# Shaping a minibinder against blasticidin-S deaminase

The target was blasticidin-S deaminase from Actinomycetes, an enzyme that inactivates the antibiotic blasticidin S.

Target sequence: MRDTDRALVQAAMAVVKLRCRSDNHTVAAAARTTDGRVFTGVNVYHFTGGPCAEVVAIGAAATQGAGELETIVAVGDRGRGVIPPCGRCRQVLLDYFPSIRVIVGPPEALRAVPVADLLPETYVWSDHQVEVPAGPPRTGVWPMPVVPGSRQAAED

The site lay mainly along a helix, where the target's nonpolar Ala11, Met13, Ala14, Val15 and Leu18 sat among Arg6, Gln10, Lys17 and Arg19, with Thr40 on a nearby strand. The 64-residue binder met this surface with three strands and a loop.

Starting binder sequence: MYLWSNLVIYFDRGQLVVKSFYVEARSEREAERKAERVARKILKLYGKNLEQSGVYVRRERRLN

Predicted complex (target, then binder):
Amino acid sequence: MRDTDRALVQAAMAVVKLRCRSDNHTVAAAARTTDGRVFTGVNVYHFTGGPCAEVVAIGAAATQGAGELETIVAVGDRGRGVIPPCGRCRQVLLDYFPSIRVIVGPPEALRAVPVADLLPETYVWSDHQVEVPAGPPRTGVWPMPVVPGSRQAAED
Amino acid sequence: MYLWSNLVIYFDRGQLVVKSFYVEARSEREAERKAERVARKILKLYGKNLEQSGVYVRRERRLN
């Protein structure tokens, strides 16, 4: 695990300590962009299904015009340390940032893994989408979920 | 004796700030004490205290 990954874990730990002060917020996430910016979020608990900390961190980064996320981690309150993403967050991360790495594992053996390793036999959105007509390229914004046929492995 | 890389992490006007620095210490407990002393000085410049921050130490390497 690289030094920047350890710093990201510590950023999430600090956010949990400083901001998760009630049952409404019990998890913090920190995400690092490919250009090194860090964005954080806390979960919003609600019985109707509030967003996980990872989704909030994605939203915070989007609000600031951030590009692709490279690495993300979540830390739970009450000494839980690093926690793995829930199933919904794994799917969101895979769809939005297929190359993102997720920090998981116990404190003595933290590792950053590709998000695809956390979703074996996953639903592949592109299998179920219609083609979208060509439009201007999107740059400088977070991509919309992948539309079938709009992304190609055509670059050699 | 070891070299320790440390972080102090706090919010400044709603933005998360990370500052890094080194200390030399023989143990994690000594490194934590030294890191907190440095962090107090940094935080005081921004009107903050240790309770408004996270301070983290990491052993980097042995010093000869």
């Amino acid at each position: 695990m690289r030094d920047t990954d350890r710093a990201l874990v510590q950023a999430a730990m600090a956010v949990v300590k400083l901001r998760c002060r009630s049952d409404n917020h019990t998890v913090a996430a920190a995400a690092r962009t490919t250009d090194g910016r860090v964005f954080t979020g806390v979960n919003v608990y609600h019985f109707t299904g509030g967003p996980c900390a990872e989704v909030v961190a994605i939203g915070a980064a989007a609000t600031q015009g951030a590009g692709e996320l490279e690495t993300i981690v979540a830390v739970g309150d009450r000494g839980r340390g690093v926690i793995p993403p829930c199933g919904r967050c794994r799917q969101v991360l895979l769809d939005y940032f297929p190359s993102i790495r997720v920090i998981v594992g116990p404190p003595e053996a933290l590792r950053a893994v590709p998000v695809a390793d956390l979703l074996p036999e996953t639903y592949v959105w592109s299998d179920h989408q219609v083609e979208v007509p060509a439009g201007p390229p999107r740059t400088g914004v977070w991509p919309m979920p992948v539309v079938p046929g709009s992304r190609q492995a055509a670059e050699d | 004796m070891y070299l320790w890389s440390n972080l102090v992490i706090y919010f400044d006007r709603g933005q998360l700030v990370v500052k890094s620095f080194y200390v030399e210490a023989r143990s994690e407990r000594e490194a934590e004490r030294k890191a907190e002393r440095v962090a107090r000085k940094i935080l005081k410049l921004y009107g903050k205290n240790l309770e408004q921050s996270g301070v983290y130490v990491r052993r980097e390497r042995r010093l000869n």

Every structure and every verdict on binding came from computation, not measurement.

## Round 1: Leu7Ile

Leu7, on the binder's first strand, rested against the target's Ala7 and Gln10. The prediction was that Leu7Ile weakened binding, so leucine stayed. The variant could not be placed reliably on the target, though branching nearer the backbone may have fitted poorly here.

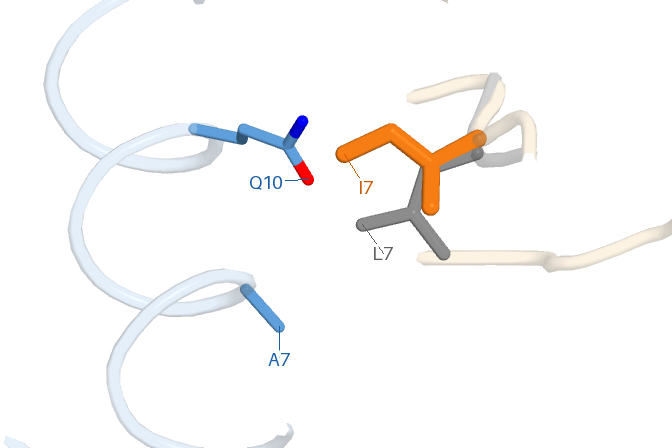
Leu7Ile beside target Ala7 and Gln10, with the old side chain in gray, the new one in orange and target residues in blue. The close-ups each come from a single predicted structure, whose polar contacts are dashed; some don't hold up in repeat predictions, and the text doesn't count them.

## Round 2: Phe11Gln

The binder's Phe11, further along that strand, lay against target Leu18 and Arg19. Phe11Gln yielded a far looser predicted binder and was dropped. No dependable binding arrangement emerged. A polar amide probably could not replace a ring covering leucine and the carbon stem of arginine.

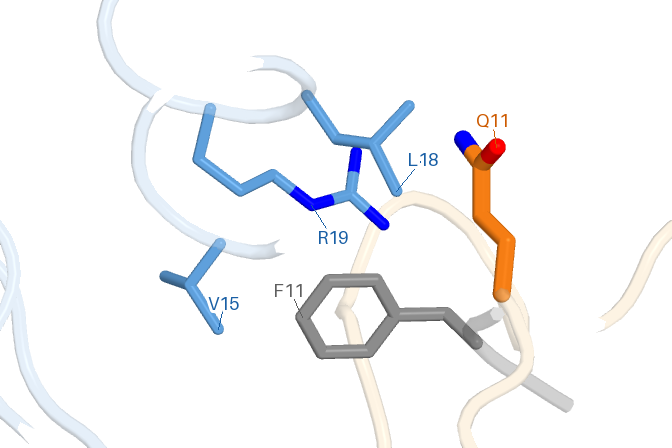
Phe11Gln with target Val15, Leu18 and Arg19.

## Round 3: Trp4Tyr

Trp4, early in the binder's first strand, had no consistent contact with the target. With Trp4Tyr, computed binding came out about equal to that of the best design so far. Tyrosine made no lasting contact either, which likely explained the result, and Trp4 remained.

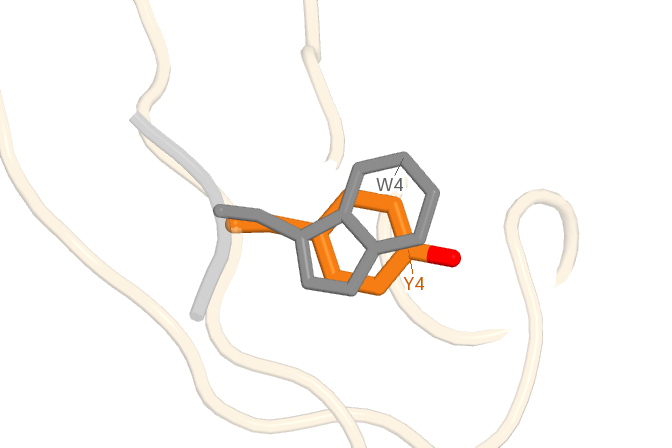
Trp4Tyr, with no target residue near enough to draw.

## Round 4: Ile9Leu and Leu16Pro

The binder's first-strand Ile9 touched target Gln10 and Ala14, while its second-strand Leu16 touched target Val15. For Ile9Leu with Leu16Pro, predicted binding deteriorated sharply, and neither was kept. The binder's placement became uncertain. Proline lacks the backbone NH used in strand pairing and was a plausible cause, but the swaps were not separated.

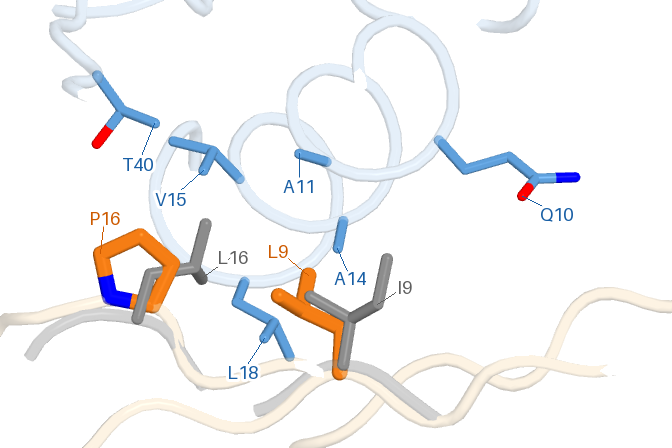
Ile9Leu and Leu16Pro, overlaid on the earlier design's pose, near target Gln10, Ala14, Val15 and Thr40.

## Round 5: Leu7Gln

This swap put an amide at binder Leu7, opposite target Ala7 and Gln10. Under Leu7Gln, the modelled interaction was essentially unaffected, and leucine stayed. Glutamine only grazed both residues, suggesting that nonpolar packing here was dispensable.

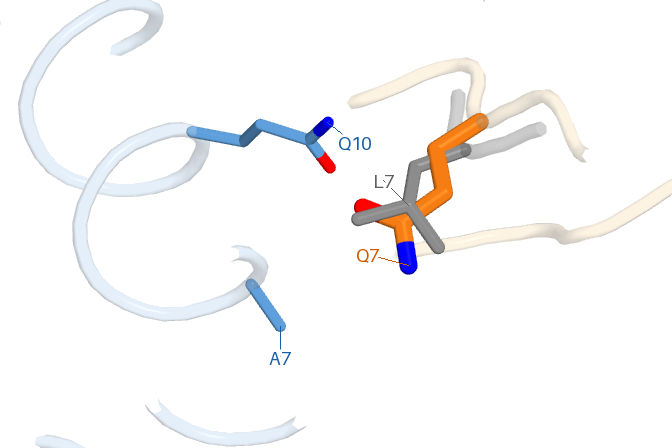
Leu7Gln beside target Ala7 and Gln10.

## Round 6: Ile9Val and Ser53Ala

Binder Ile9 sat against target Gln10 and Ala14, and the binder's loop residue Ser53 made a backbone hydrogen bond to target Lys17. In the prediction, Ile9Val with Ser53Ala looked like a step backward and was set aside. The new contacts were uncertain. Valine, one carbon smaller, may have left a gap, although this round alone could not assign the loss.

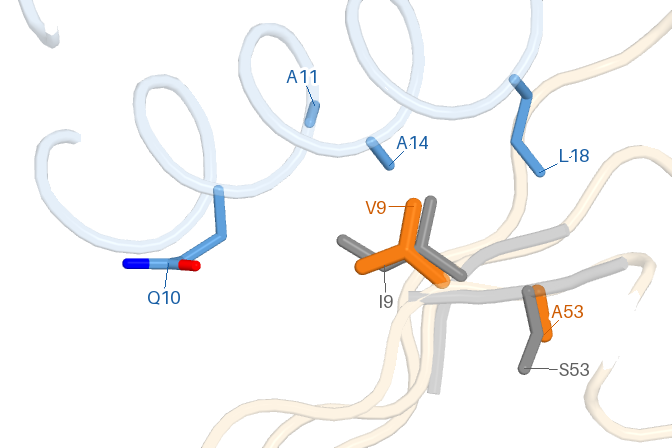
Ile9Val and Ser53Ala with target Gln10, Ala11, Ala14 and Leu18.

## Round 7: Phe11Trp and Gln52Ile

Binder Phe11 covered target Leu18 and Arg19, while Gln52, in the binder's loop, brushed Leu18. Together, Phe11Trp and Gln52Ile were predicted to weaken binding greatly and were discarded. No trustworthy complex resulted. The larger ring, the branched loop residue or both may have crowded the area around Leu18.

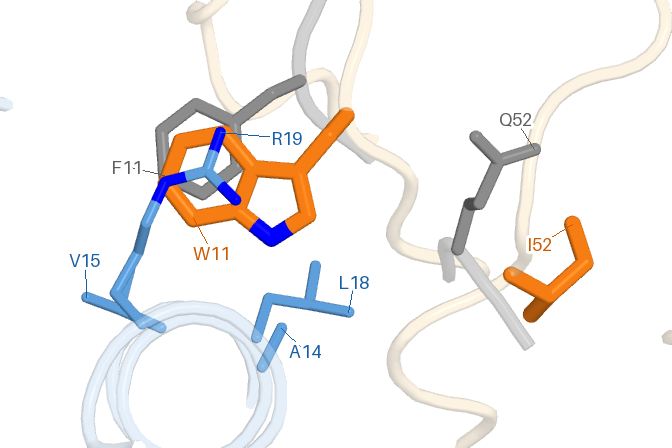
Phe11Trp and Gln52Ile, overlaid on the earlier design's pose, near target Ala14, Val15, Leu18 and Arg19.

## Round 8: Leu7Asn

Binder Leu7 still rested against target Ala7 and Gln10. Leu7Asn yielded a much tighter predicted binder, which became the best design so far. Asn7 hydrogen-bonded to Gln10, and binder Leu16 gained contact with target Ala11. Since glutamine had made little difference, polarity alone seemed insufficient. The shorter side chain probably held its amide at a better distance to pair with that of Gln10.

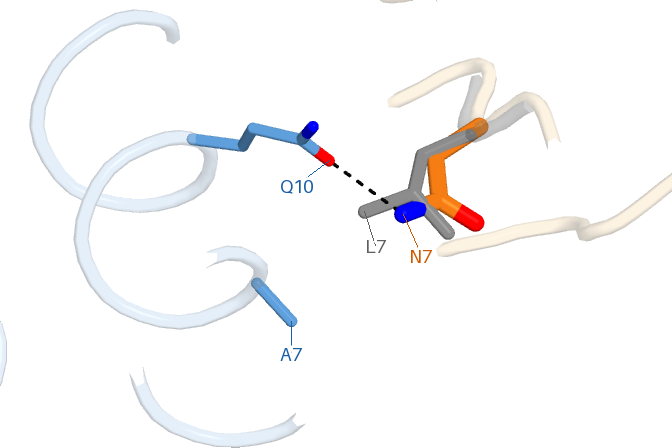
Leu7Asn beside target Ala7 and Gln10.

## Round 9: Tyr56His

Tyr56, on the binder's third strand, lay across target Gln10, Met13 and Ala14 and hydrogen-bonded to the backbone of Ala14. With Tyr56His, computed binding came out far weaker, so tyrosine stayed. The variant found no convincing position. Its smaller, more polar ring may have covered this patch poorly.

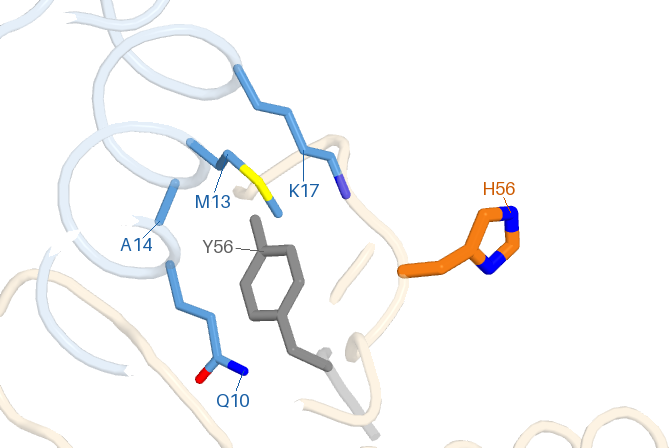
Tyr56His, overlaid on the earlier design's pose, near target Gln10, Met13, Ala14 and Lys17.

## Round 10: Gly54Ala and Tyr56Phe

On the binder's third strand, Gly54 scarcely reached target Lys17, while Tyr56 spanned target Gln10, Met13 and Ala14. For Gly54Ala with Tyr56Phe, predicted binding improved, and both were carried forward. Phe56 kept contact with Gln10 and Met13 but lost the hydrogen bond, and Ala54 settled against Ala14. The added methyl may have supplied packing where the hydroxyl had been lost, but neither swap could be credited alone.

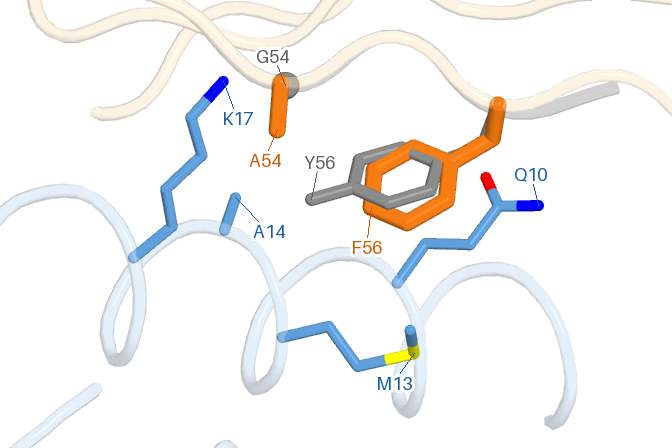
Gly54Ala and Tyr56Phe with target Gln10, Met13, Ala14 and Lys17.

## Round 11: Glu51Arg and Phe56Trp

The binder's loop residue Glu51 skimmed target Leu18, and its Phe56 lay on target Gln10 and Met13. Under Glu51Arg with Phe56Trp, the modelled interaction was strongly disfavoured, and the pair was dropped. Both new residues kept the same partners, so the contacts did not explain the loss.

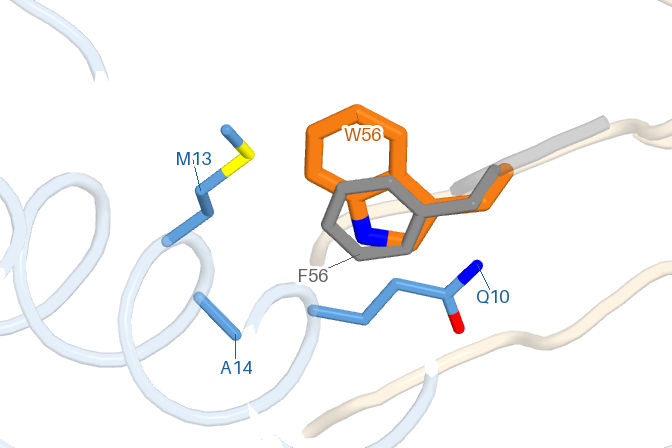
Phe56Trp with target Gln10, Met13 and Ala14.

## Round 12: Arg58His

Arg58, on the binder's third strand, formed a salt bridge with target Asp3 but also pressed against the like-charged target Arg6. Arg58His looked like an improvement in predicted binding and joined the best design so far. Histidine gave up the salt bridge, stayed against Arg6 and hydrogen-bonded to it. Being mostly neutral, it probably relieved repulsion as well.

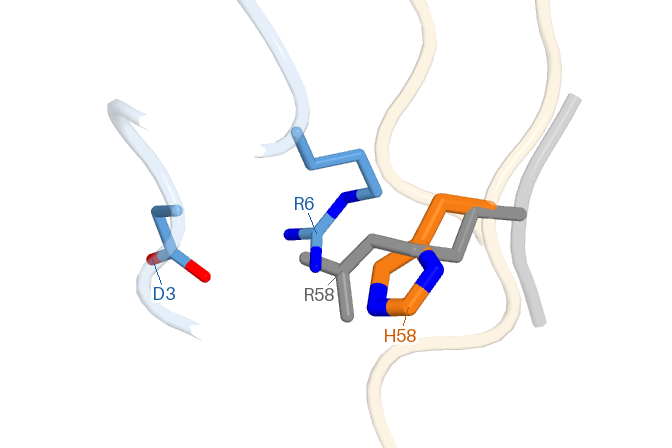
Arg58His with target Asp3 and Arg6.

## Round 13: Gln52Glu

Binder Gln52 made only glancing contact with target Leu18. The prediction was that Gln52Glu left binding about unchanged, so glutamine remained. Glutamate touched Leu18 just as lightly, and its charge apparently found no partner.

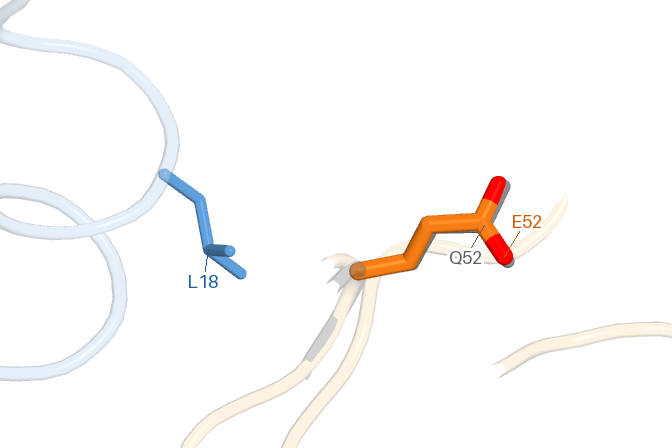
Gln52Glu beside target Leu18.

## Round 14: Leu50Phe and Phe56Leu

The binder's loop residue Leu50 grazed target Lys17, while its Phe56 now covered target Gln10, Met13 and Ala14. Leu50Phe with Phe56Leu yielded a far looser computed binder and was not kept. Its contacts could not be established. Losing the flat ring at 56 was a plausible cause, though added bulk in the loop could also have mattered.

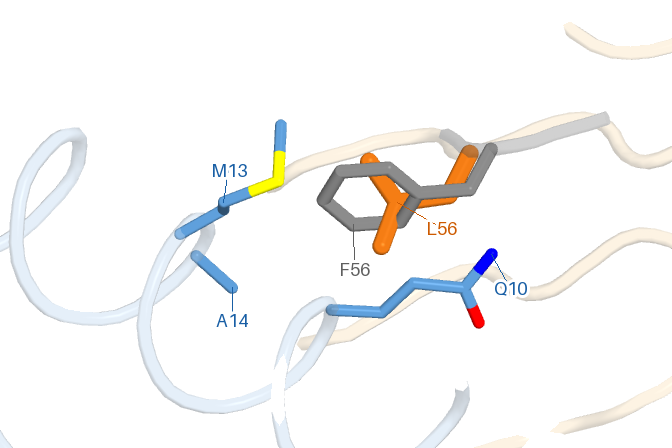
Phe56Leu with target Gln10, Met13 and Ala14.

## Round 15: Gln52Trp

Binder Gln52 sat at the fringe of the interface, just reaching target Leu18. With Gln52Trp, predicted binding came out far weaker, and glutamine stayed. No reliable placement was found. Given that glutamate had been tolerated, the loop probably could not accommodate the bulky indole.

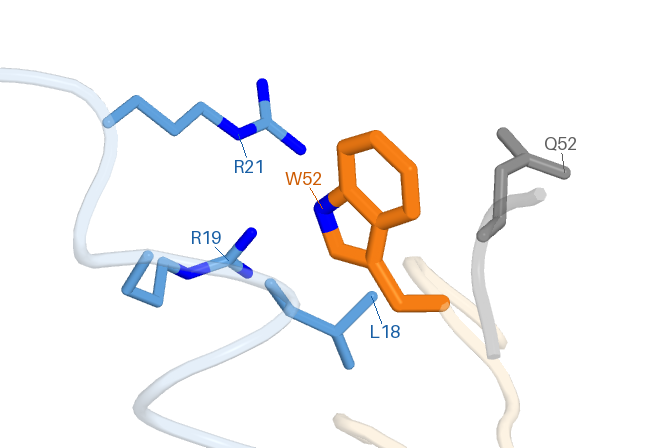
Gln52Trp with target Leu18, Arg19 and Arg21.

## Round 16: Phe11Ala and Glu51Leu

Binder Phe11 leaned on target Leu18 and Arg19, and binder Glu51 brushed Leu18. For Phe11Ala with Glu51Leu, computed binding deteriorated steeply, and both were discarded. Ala11 hardly reached either partner, while Leu51 remained marginal. This pointed to the missing ring, without isolating it.

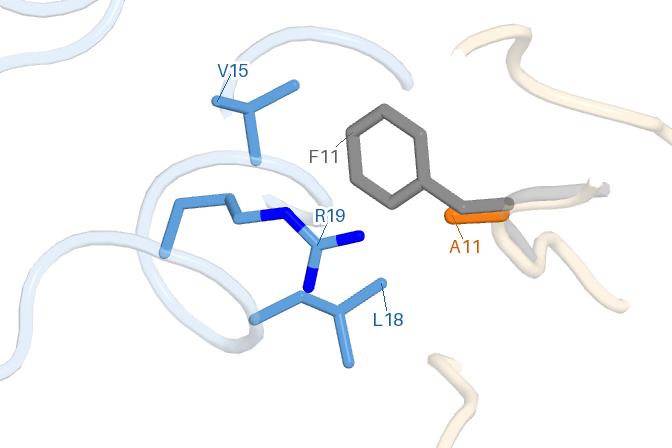
Phe11Ala with target Val15, Leu18 and Arg19.

## Round 17: Ser53Ala

Binder Ser53 held target Lys17 through a backbone hydrogen bond. Under Ser53Ala, the predicted interaction was largely unaffected, and serine was retained. Alanine made the same bond, which needed no hydroxyl. Ile9Val thus became the likelier cause of the loss in round 6, although the surrounding design had since changed.

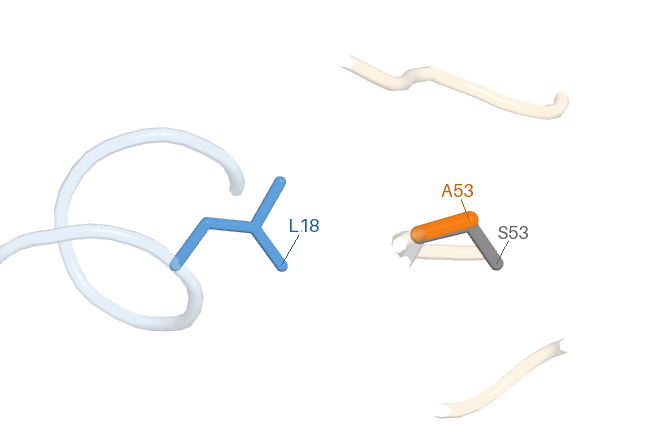
Ser53Ala beside target Leu18.

## Round 18: Tyr10Leu

Tyr10, on the binder's first strand, lightly touched target Leu18. For predicted binding, Tyr10Leu looked like a wash and was not adopted. Leucine stayed equally peripheral. Elsewhere, binder Phe11 gained contact with target Val15, while binder Glu60 approached the like-charged target Asp3, changes that may have offset each other.

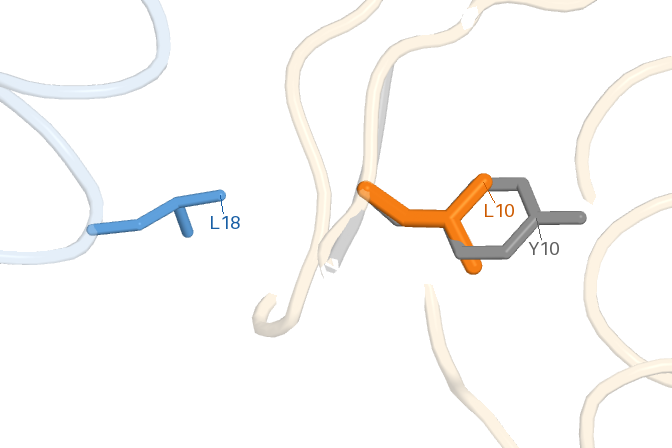
Tyr10Leu beside target Leu18.

## The resulting design

The overall best design carried Leu7Asn, Gly54Ala, Tyr56Phe and Arg58His. It was predicted to bind far better than the start, with a confidently modelled interface.

Final binder sequence: MYLWSNNVIYFDRGQLVVKSFYVEARSEREAERKAERVARKILKLYGKNLEQSAVFVHRERRLN

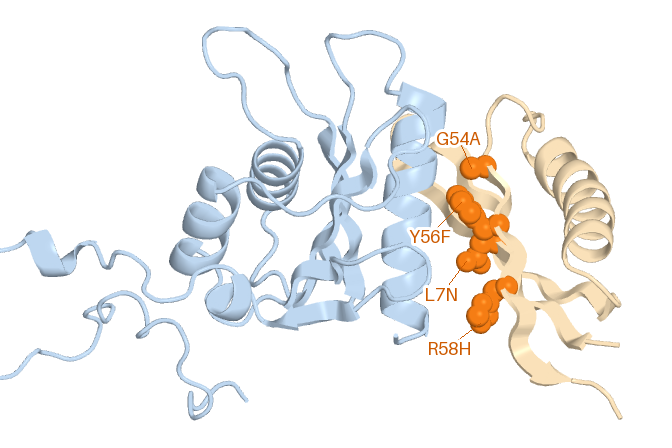
The whole final complex, with the target in pale blue, the binder in pale orange and side chains that differ from the start as orange spheres.

## What this target wants from a binder

The predictions favoured a closely fitted nonpolar surface along the target helix. Binder Phe11 covered target Leu18 and Arg19, and binder Phe56 covered target Gln10, Met13 and Ala14. Aliphatic side chains completed the surface, with binder Ile9 and the small Ala54 meeting target Ala14, and binder Leu16 meeting target Ala11 and Val15.

Around this core, they favoured compact hydrogen-bonding groups: asparagine at binder position 7 for target Gln10, and histidine in place of a positive charge at 58 for target Arg6. At binder position 53, serine and alanine both supported the backbone bond to target Lys17.

In the binder, the predictions argued against isoleucine at 7, glutamine at 11, tryptophan at 52 and histidine at 56. Less certainly, because the swaps came in pairs, they also disfavoured shortening Ile9, putting proline in the second strand, and making either phenylalanine much larger or smaller.